The target was the protein annotated as dinitrogenase iron-molybdenum cofactor, from bacteria, possibly a single domain of it: MKVAFAIEAGDGLNAQVCPNFGRAPRFLIVDSKDNSTEVLENKAAQEAHGAGTGAAAMISKHGVQAIVAGRFGPKAFDALSAAEIAMYEAPADQTVKTVLVQIQAGTLKKL

The starting binder was a nanobody of 112 residues, numbered here sequentially rather than by an antibody scheme: EVQLVESGGGLVQAGGSLRLSCVASGITTSLEFMAWYRQPPGNERDWVATISGDIKVPADSVKGRFTVSRDNAKNTLYLQMNSLEPEDTATYYCWDFDRPIWGQGTLVTVSS

Predicted starting complex, target first:
């Protein structure tokens, strides 16, 4: 399963989860089978309008089954739902690795 | 440089038990965020169990049969495997979340 994380600057599993899905500078895509990672720059983050729907479109193209961020705007939520991508909210300032454990344990809030 | 070396694999009959070890070596290492994965022959790697601090999380397929643990004094991660089934046949790997590296793996074969 591929899980995308909205992240601040940095890379790898120590990157910090970004509060806002659509304005995150990057996404870290983690394959839960082997913990391989891919960094995706979020070109939509700089748009005056539609950052959330633009980010959702980018994520949809990468075969992602789930996305983690601090929060999702209503248009991003609708776009991600239409793409059948599960959405998880992570508390602020957590790292990707900490959130991965919470997903494995079933304790992370799924929208 | 951190290295992970798995051991303890072998041939075991169904219903049997094995304990796998993963020794971490290097200048410094932490076993705070570690996991076991397995790769059945001809299949993709699957998550088995994670240990994070005092939290231990087994995958549903091994819950109640496998227990992950660690001994920080020996820099060793363990996987206690009980009630083994032929479906548990795989190469088992340890993984370090703090330093994203894989071990070389140890083969477990469960015969009927």
């Amino acid at each position: 399963m591929k899980v995308a994380f909205a992240i601040e600057a940095g890379d790898g599993l120590n990157a910090q989860v970004c509060p806002n899905f659509g304005r995150a500078p990057r996404f870290l895509i983690v394959d839960s089978k082997d913990n391989s990672t891919e960094v995706l720059e979020n070109k939509a983050a700089q748009e005056a309008h539609g950052a959330g729907t633009g980010a959702a479109a980018m994520i949809s193209k990468h075969g992602v089954q789930a996305i983690v961020a601090g929060r999702f705007g209503p248009k991003a939520f609708d776009a991600l739902s239409a793409a059948e991508i599960a959405m998880y909210e992570a508390p602020a300032d957590q790292t990707v690795k900490t959130v991965l454990v919470q997903i494995q344990a079933g304790t992370l809030k799924k929208l | 440089e951190v290295q992970l070396v798995e051991s303890g694999g072998g041939l075991v009959q169904a219903g049997g038990s094995l304990r796998l070890s993963c020794v971490a070596s290097g200048i410094t290492t932490s076993l705070e965020f570690m996991a076991w994965y397995r790769q059945p022959p001809g299949n993709e790697r699957d998550w088995v169990a994670t240990i994070s601090g005092d939290i231990k999380v087994p995958a549903d397929s091994v819950k109640g049969r496998f227990t992950v643990s660690r001994d920080n004094a020996k820099n060793t991660l363990y996987l206690q495997m009980n009630s083994l089934e032929p479906e548990d046949t795989a190469t088992y790997y340890c993984w370090d979340f703090d330093r994203p590296i894989w071990g070389q793996g140890t083969l477990v074969t469960v015969s009927s």

The site combined a target helix bearing K97, V101, Q104 and A105 with loop residues L13, K33 and D34 and strand residue N35. In the binder, F33 of CDR1 rested on target K97, while in CDR2, T50 hydrogen-bonded to Q104, S52 touched V101, and V57 lay against Q104 and A105. In CDR3, W95 met target N35, F97 met L13, and D98 formed a salt bridge with K97. Framework residues Y37, E44, W47 and W102 engaged target N35, K33, Q104 and D34, respectively. All structures and effects on binding were computed, and none was tested experimentally.

The first candidate, F33E, was a predicted setback. The glutamate still lay against target K97 and added a salt bridge to it, but binder V57 lost contact with Q104. Since binder D98 already paired with that lysine, a second carboxylate may have been worth less than the aromatic surface it replaced. The starting binder remained the working design.

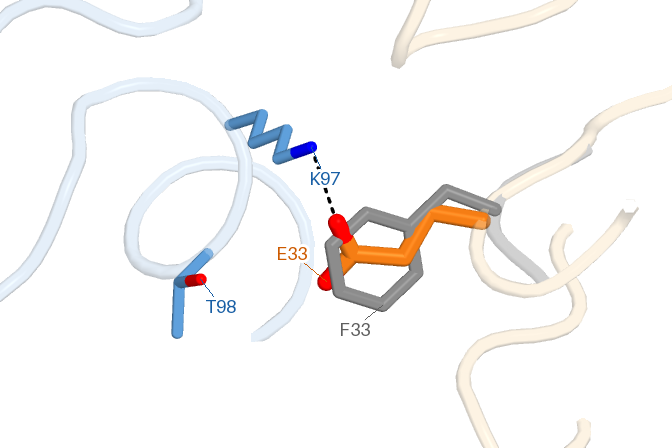
F33E beside target K97 and T98, with the old side chain in gray, the new one in orange and target residues in blue. These views use one predicted model apiece and draw its polar contacts as dashes; only those that persist from model to model count as bonds in the text.

With S52R, V57G, W95Y and F97Q, affinity was estimated to be far lower than that of the working design. No reliable binding mode emerged. The replaced residues had touched both the target helix and the L13/N35 patch, so the edits may have weakened both regions at once.

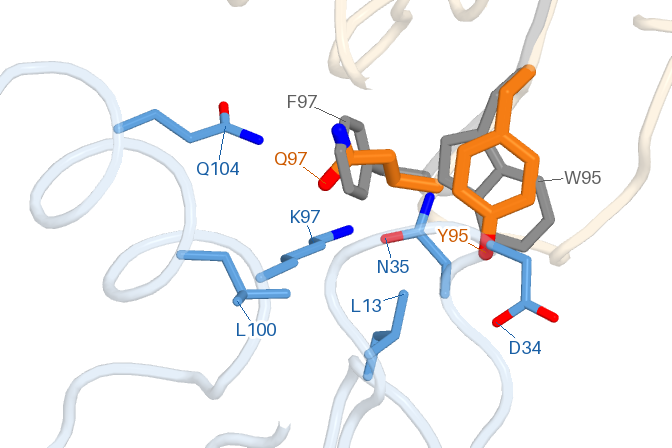
W95Y and F97Q, overlaid on the earlier pose, with target L13, N35 and K97.

F97R alone was predicted to loosen the binder's hold severely. The phenylalanine had packed against target L13, whereas the arginine variant could not be placed with confidence. A positive charge was probably a poor partner for a leucine, particularly with target K97 nearby.

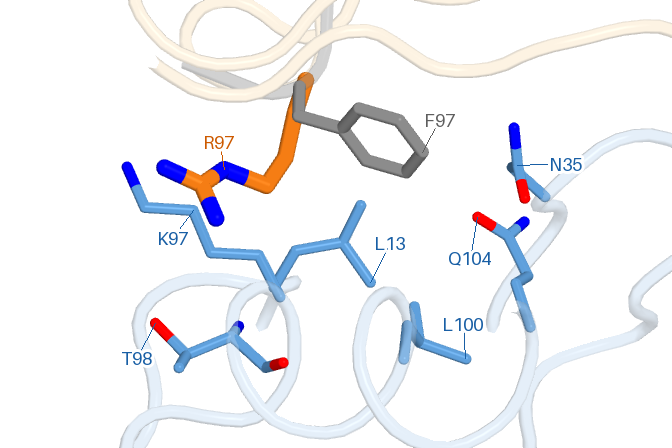
F97R, overlaid on the earlier pose, with target L13, K97 and L100.

For F33Y, F97S and D98W, the computed verdict was a badly impaired binder. Its position on the target was uncertain. Tyrosine preserved a ring at binder position 33, but serine offered little to cover target L13, and tryptophan could not reproduce the salt bridge to K97.

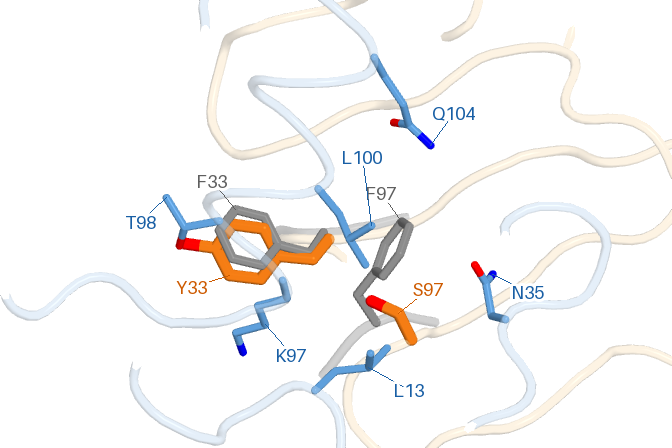
F33Y and F97S, overlaid on the earlier pose, with target L13, K97 and T98.

The combination of T28N, S52E, D54S and I55K amounted to a large predicted setback. Of these binder positions, only 52 had been in steady contact with the target. A carboxylate near target V101, or a change in loop shape, might have been responsible, but without a dependable model of the complex the contacts could not say.

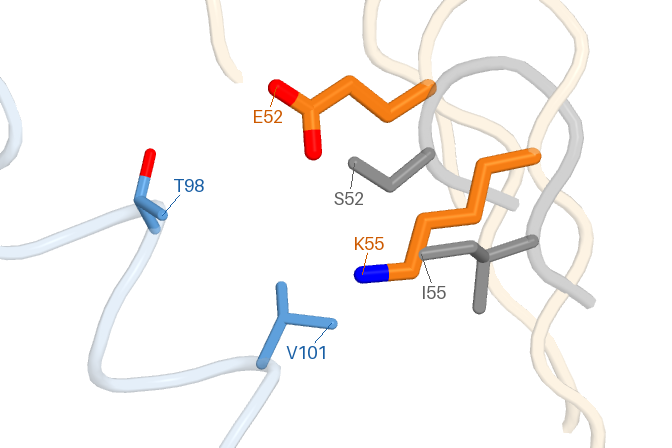
S52E and I55K with target T98 and V101.

The candidate carrying F33V, T50I, S52T and F97L had a much lower estimated affinity than the working design. It found no convincing orientation. The edits removed the rings lying on target K97 and L13 and the hydroxyl available to Q104, and the result suggested that hydrophobic character alone was not enough.

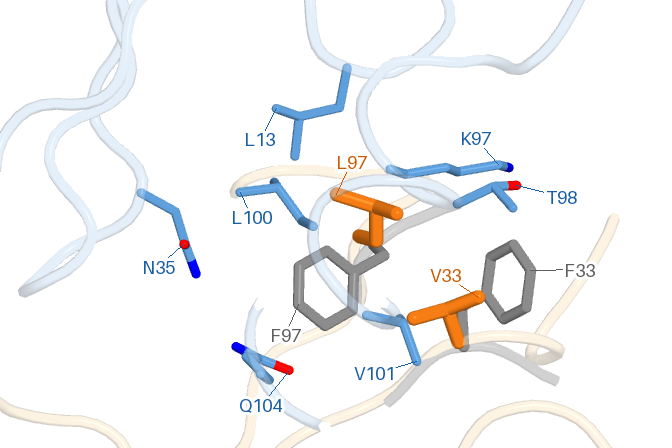
F97L and F33V, overlaid on the earlier pose, with target L13, K97 and V101.

With T50G, W95D and D98T present, the hold was expected to weaken sharply. The original side chains had provided the hydrogen bond to target Q104, a broad ring against N35 and the charge pairing with K97. Their smaller replacements plausibly left too little to anchor the binder, whose placement became unreliable.

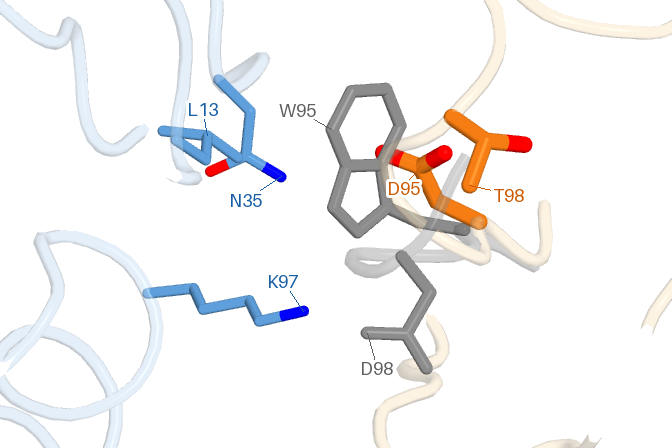
D98T and W95D, overlaid on the earlier pose, with target L13, N35 and K97.

S52A, V57T, F97Q and D98Y were together judged, by prediction, to give a far poorer binder. No well-defined complex was obtained. The CDR2 edits facing the target helix were conservative in size, but those in CDR3 put a polar amide where the ring had met target L13 and removed the charge opposite K97.

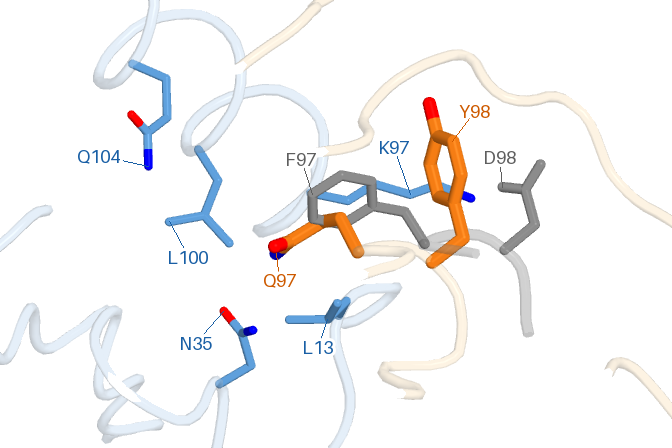
F97Q and D98Y with target L13, K97 and L100.

The modelled result for T50Q, S52E, W95I and D98S was a major setback. Longer polar side chains replaced the small ones at target Q104 and V101, while the ring on N35 and the salt bridge to K97 were given up. The binding mode was unresolved, and no edit could be singled out.

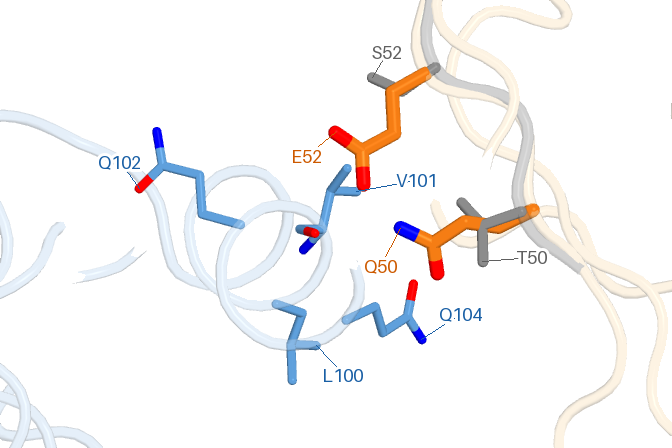
T50Q and S52E, overlaid on the earlier pose, with target L100, V101 and Q104.

Estimated affinity fell far below that of the working design with T50A, S52N and W95V. Binder F97 and D98 were intact, yet no trustworthy complex formed. Alanine could not hydrogen-bond to target Q104, and valine offered much less surface than tryptophan to N35, either of which may have mattered.

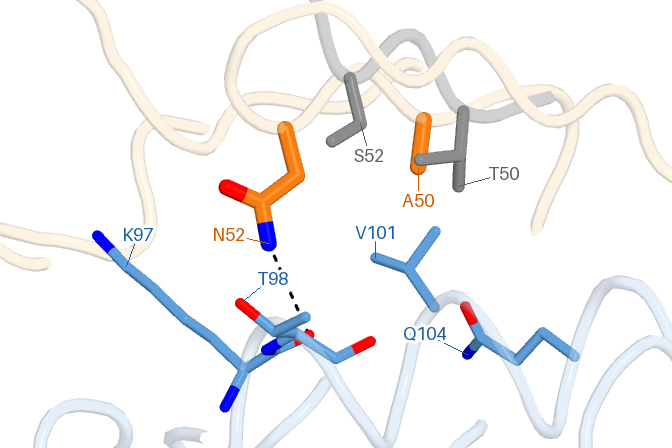
S52N and T50A with target V101 and Q104.

Once T50S, S52W and W95T were introduced, the predicted hold loosened greatly. Serine kept a hydroxyl for target Q104, but bulk was added near V101 and removed from N35. The binder could not be positioned reliably, as in every candidate that replaced W95, although that residue was never changed alone.

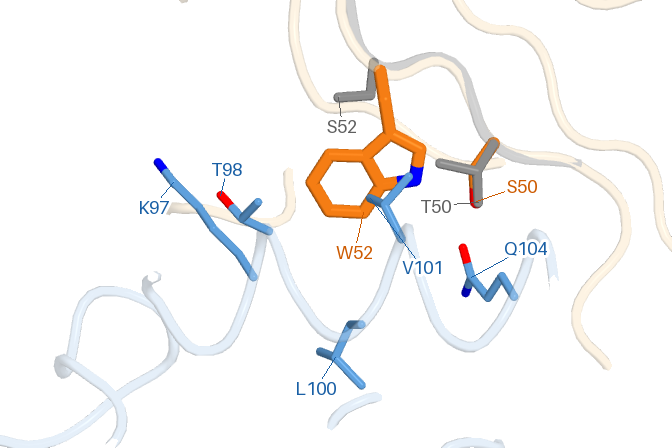
S52W and T50S, overlaid on the earlier pose, with target V101 and Q104.

The verdict on F33H, S52E, V57P and F97Y was a heavy loss of predicted binding. Rings were retained at the positions facing target K97 and L13, but both were more polar, and proline may have distorted CDR2 beside Q104 and A105. The complex was too uncertain to test these explanations, and the working design was still the starting binder.

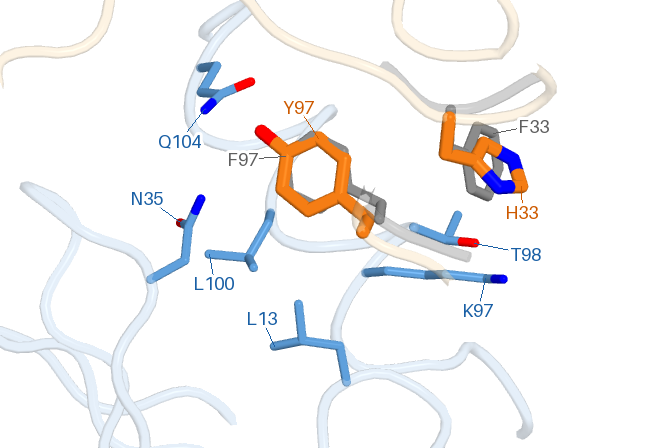
F97Y and F33H, overlaid on the earlier pose, with target L13, K97 and T98.

S52L, D98N and P100E together brought a predicted improvement. Leucine kept the contact with target V101, offering it a more hydrophobic partner than serine. Asparagine exchanged the salt bridge to target K97 for a hydrogen bond, and binder E100 made no steady contact. Binder F97 also reached target L100. Better nonpolar packing was a plausible cause, though no edit was isolated, and all were carried into the working design.

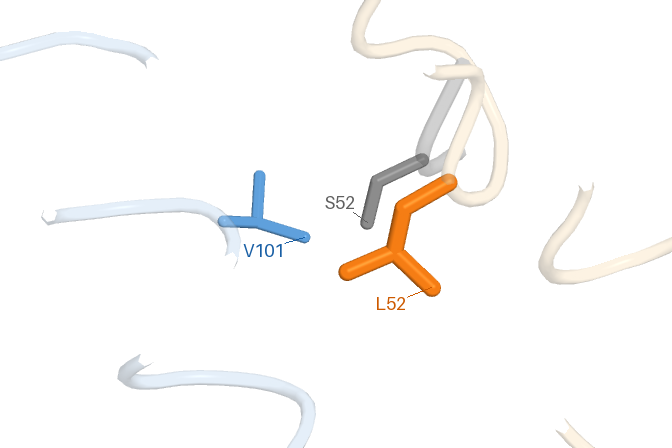
S52L with target V101.

For T50I, V57T and F97W, affinity was estimated to lie far below that of the new working design. No credible binding mode remained. Isoleucine removed the hydroxyl that had bonded to target Q104, threonine added polarity beside A105, and tryptophan may have fitted poorly where phenylalanine had met L13 and L100.

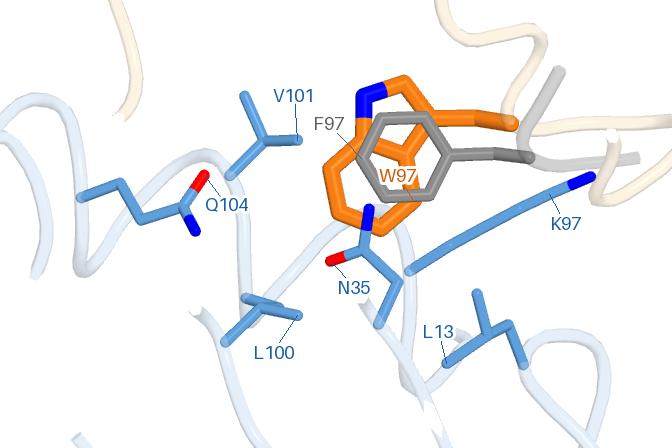
F97W with target L13, L100 and V101.

Given F33Y, L52Y and F97R, the binder's grip was expected to slacken markedly. The tyrosines replaced binder F33, which by then touched target K97 and V101, and L52, which touched V101. The model again failed to settle. F97R had done the same on its own earlier, so little could be inferred about the tyrosines.

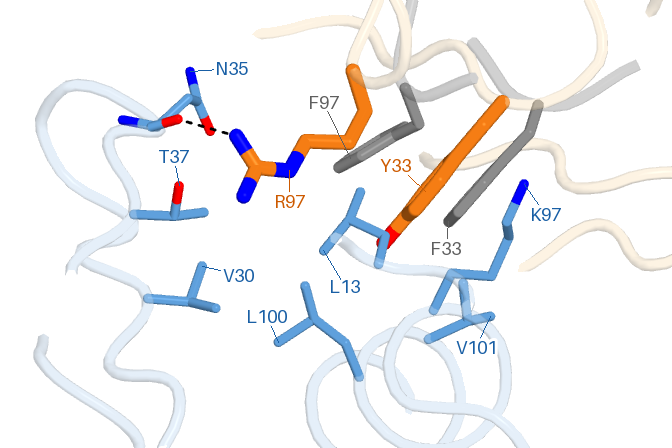
F33Y and F97R with target L13, K97 and V101.

V57Y was assessed as an improved binder in the prediction. The valine had touched target Q104 and A105, whereas the tyrosine spanned V101 and A105. Binder F33 gained contact with target T98, W47 with A105, and T50 with V101. In exchange, T50 lost its hydrogen bond to Q104, L52 left V101, and F97 left L100. The ring's broader cover of the helix apparently outweighed these losses, and the edit joined the working design.

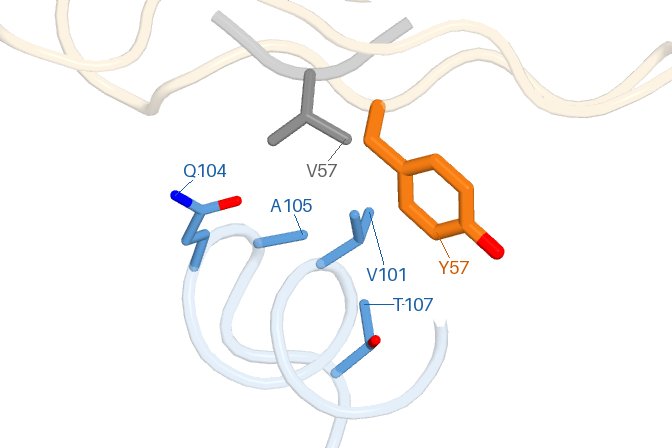
V57Y with target V101, Q104, A105 and T107.

The set S30N, T50F, P58Y and N98D was a predicted gain. Phenylalanine at binder position 50 packed on target Q104 as well as V101. The restored aspartate recovered the salt bridge to target K97 and added a hydrogen bond, involving backbone, with N14. Binder N30 and Y58 made no steady contact. Elsewhere, binder Y57 reached target T107, E100 reached G12, and D46 replaced E44 against K33. Both the added ring and the restored charge could have contributed, and the whole set was retained.

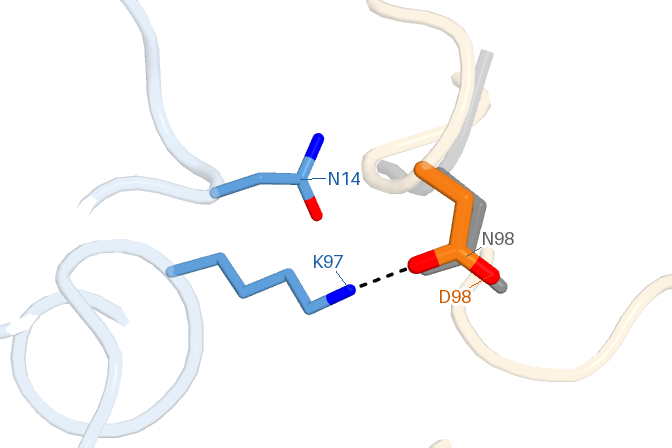
N98D with target N14 and K97.

This candidate was the best overall, with a confidently modelled interface and much stronger predicted binding than the starting binder. It differed from the start by S30N, T50F, S52L, V57Y, P58Y and P100E.

Its sequence was: EVQLVESGGGLVQAGGSLRLSCVASGITTNLEFMAWYRQPPGNERDWVAFILGDIKYYADSVKGRFTVSRDNAKNTLYLQMNSLEPEDTATYYCWDFDREIWGQGTLVTVSS

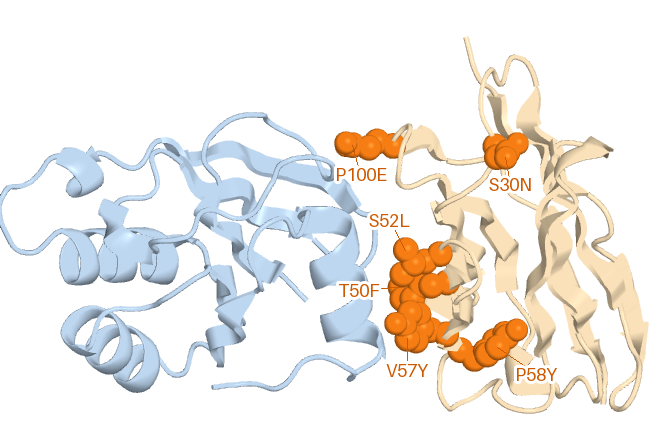
The final complex, with the target in pale blue, the binder in pale orange and side chains that differ from the start as orange spheres.

Taken together, the predictions favored aromatic cover of the target helix around V101, Q104 and A105, supplied by binder W47, F50 and Y57. Only Y57 was shown to help in isolation, and the original hydrogen bond to Q104 proved dispensable. They also favored keeping binder F33 against target K97 and T98, F97 against L13, K97 and V101, and W95 against L13 and N35.

Around this core, the favored design placed acidic side chains opposite the target's lysines, with binder D98 at K97 and D46 at K33, although asparagine was tolerated at binder position 98. Binder E100 hydrogen-bonded to the backbone of target L13, Y37 to N35, and W102 to the backbone of D34. The clearest edits to avoid were those trading a ring for a charge, namely F97R and, less severely, F33E. Every other replacement of binder F97 or W95 also accompanied a large predicted loss, but always alongside further edits, so the case against each was weaker.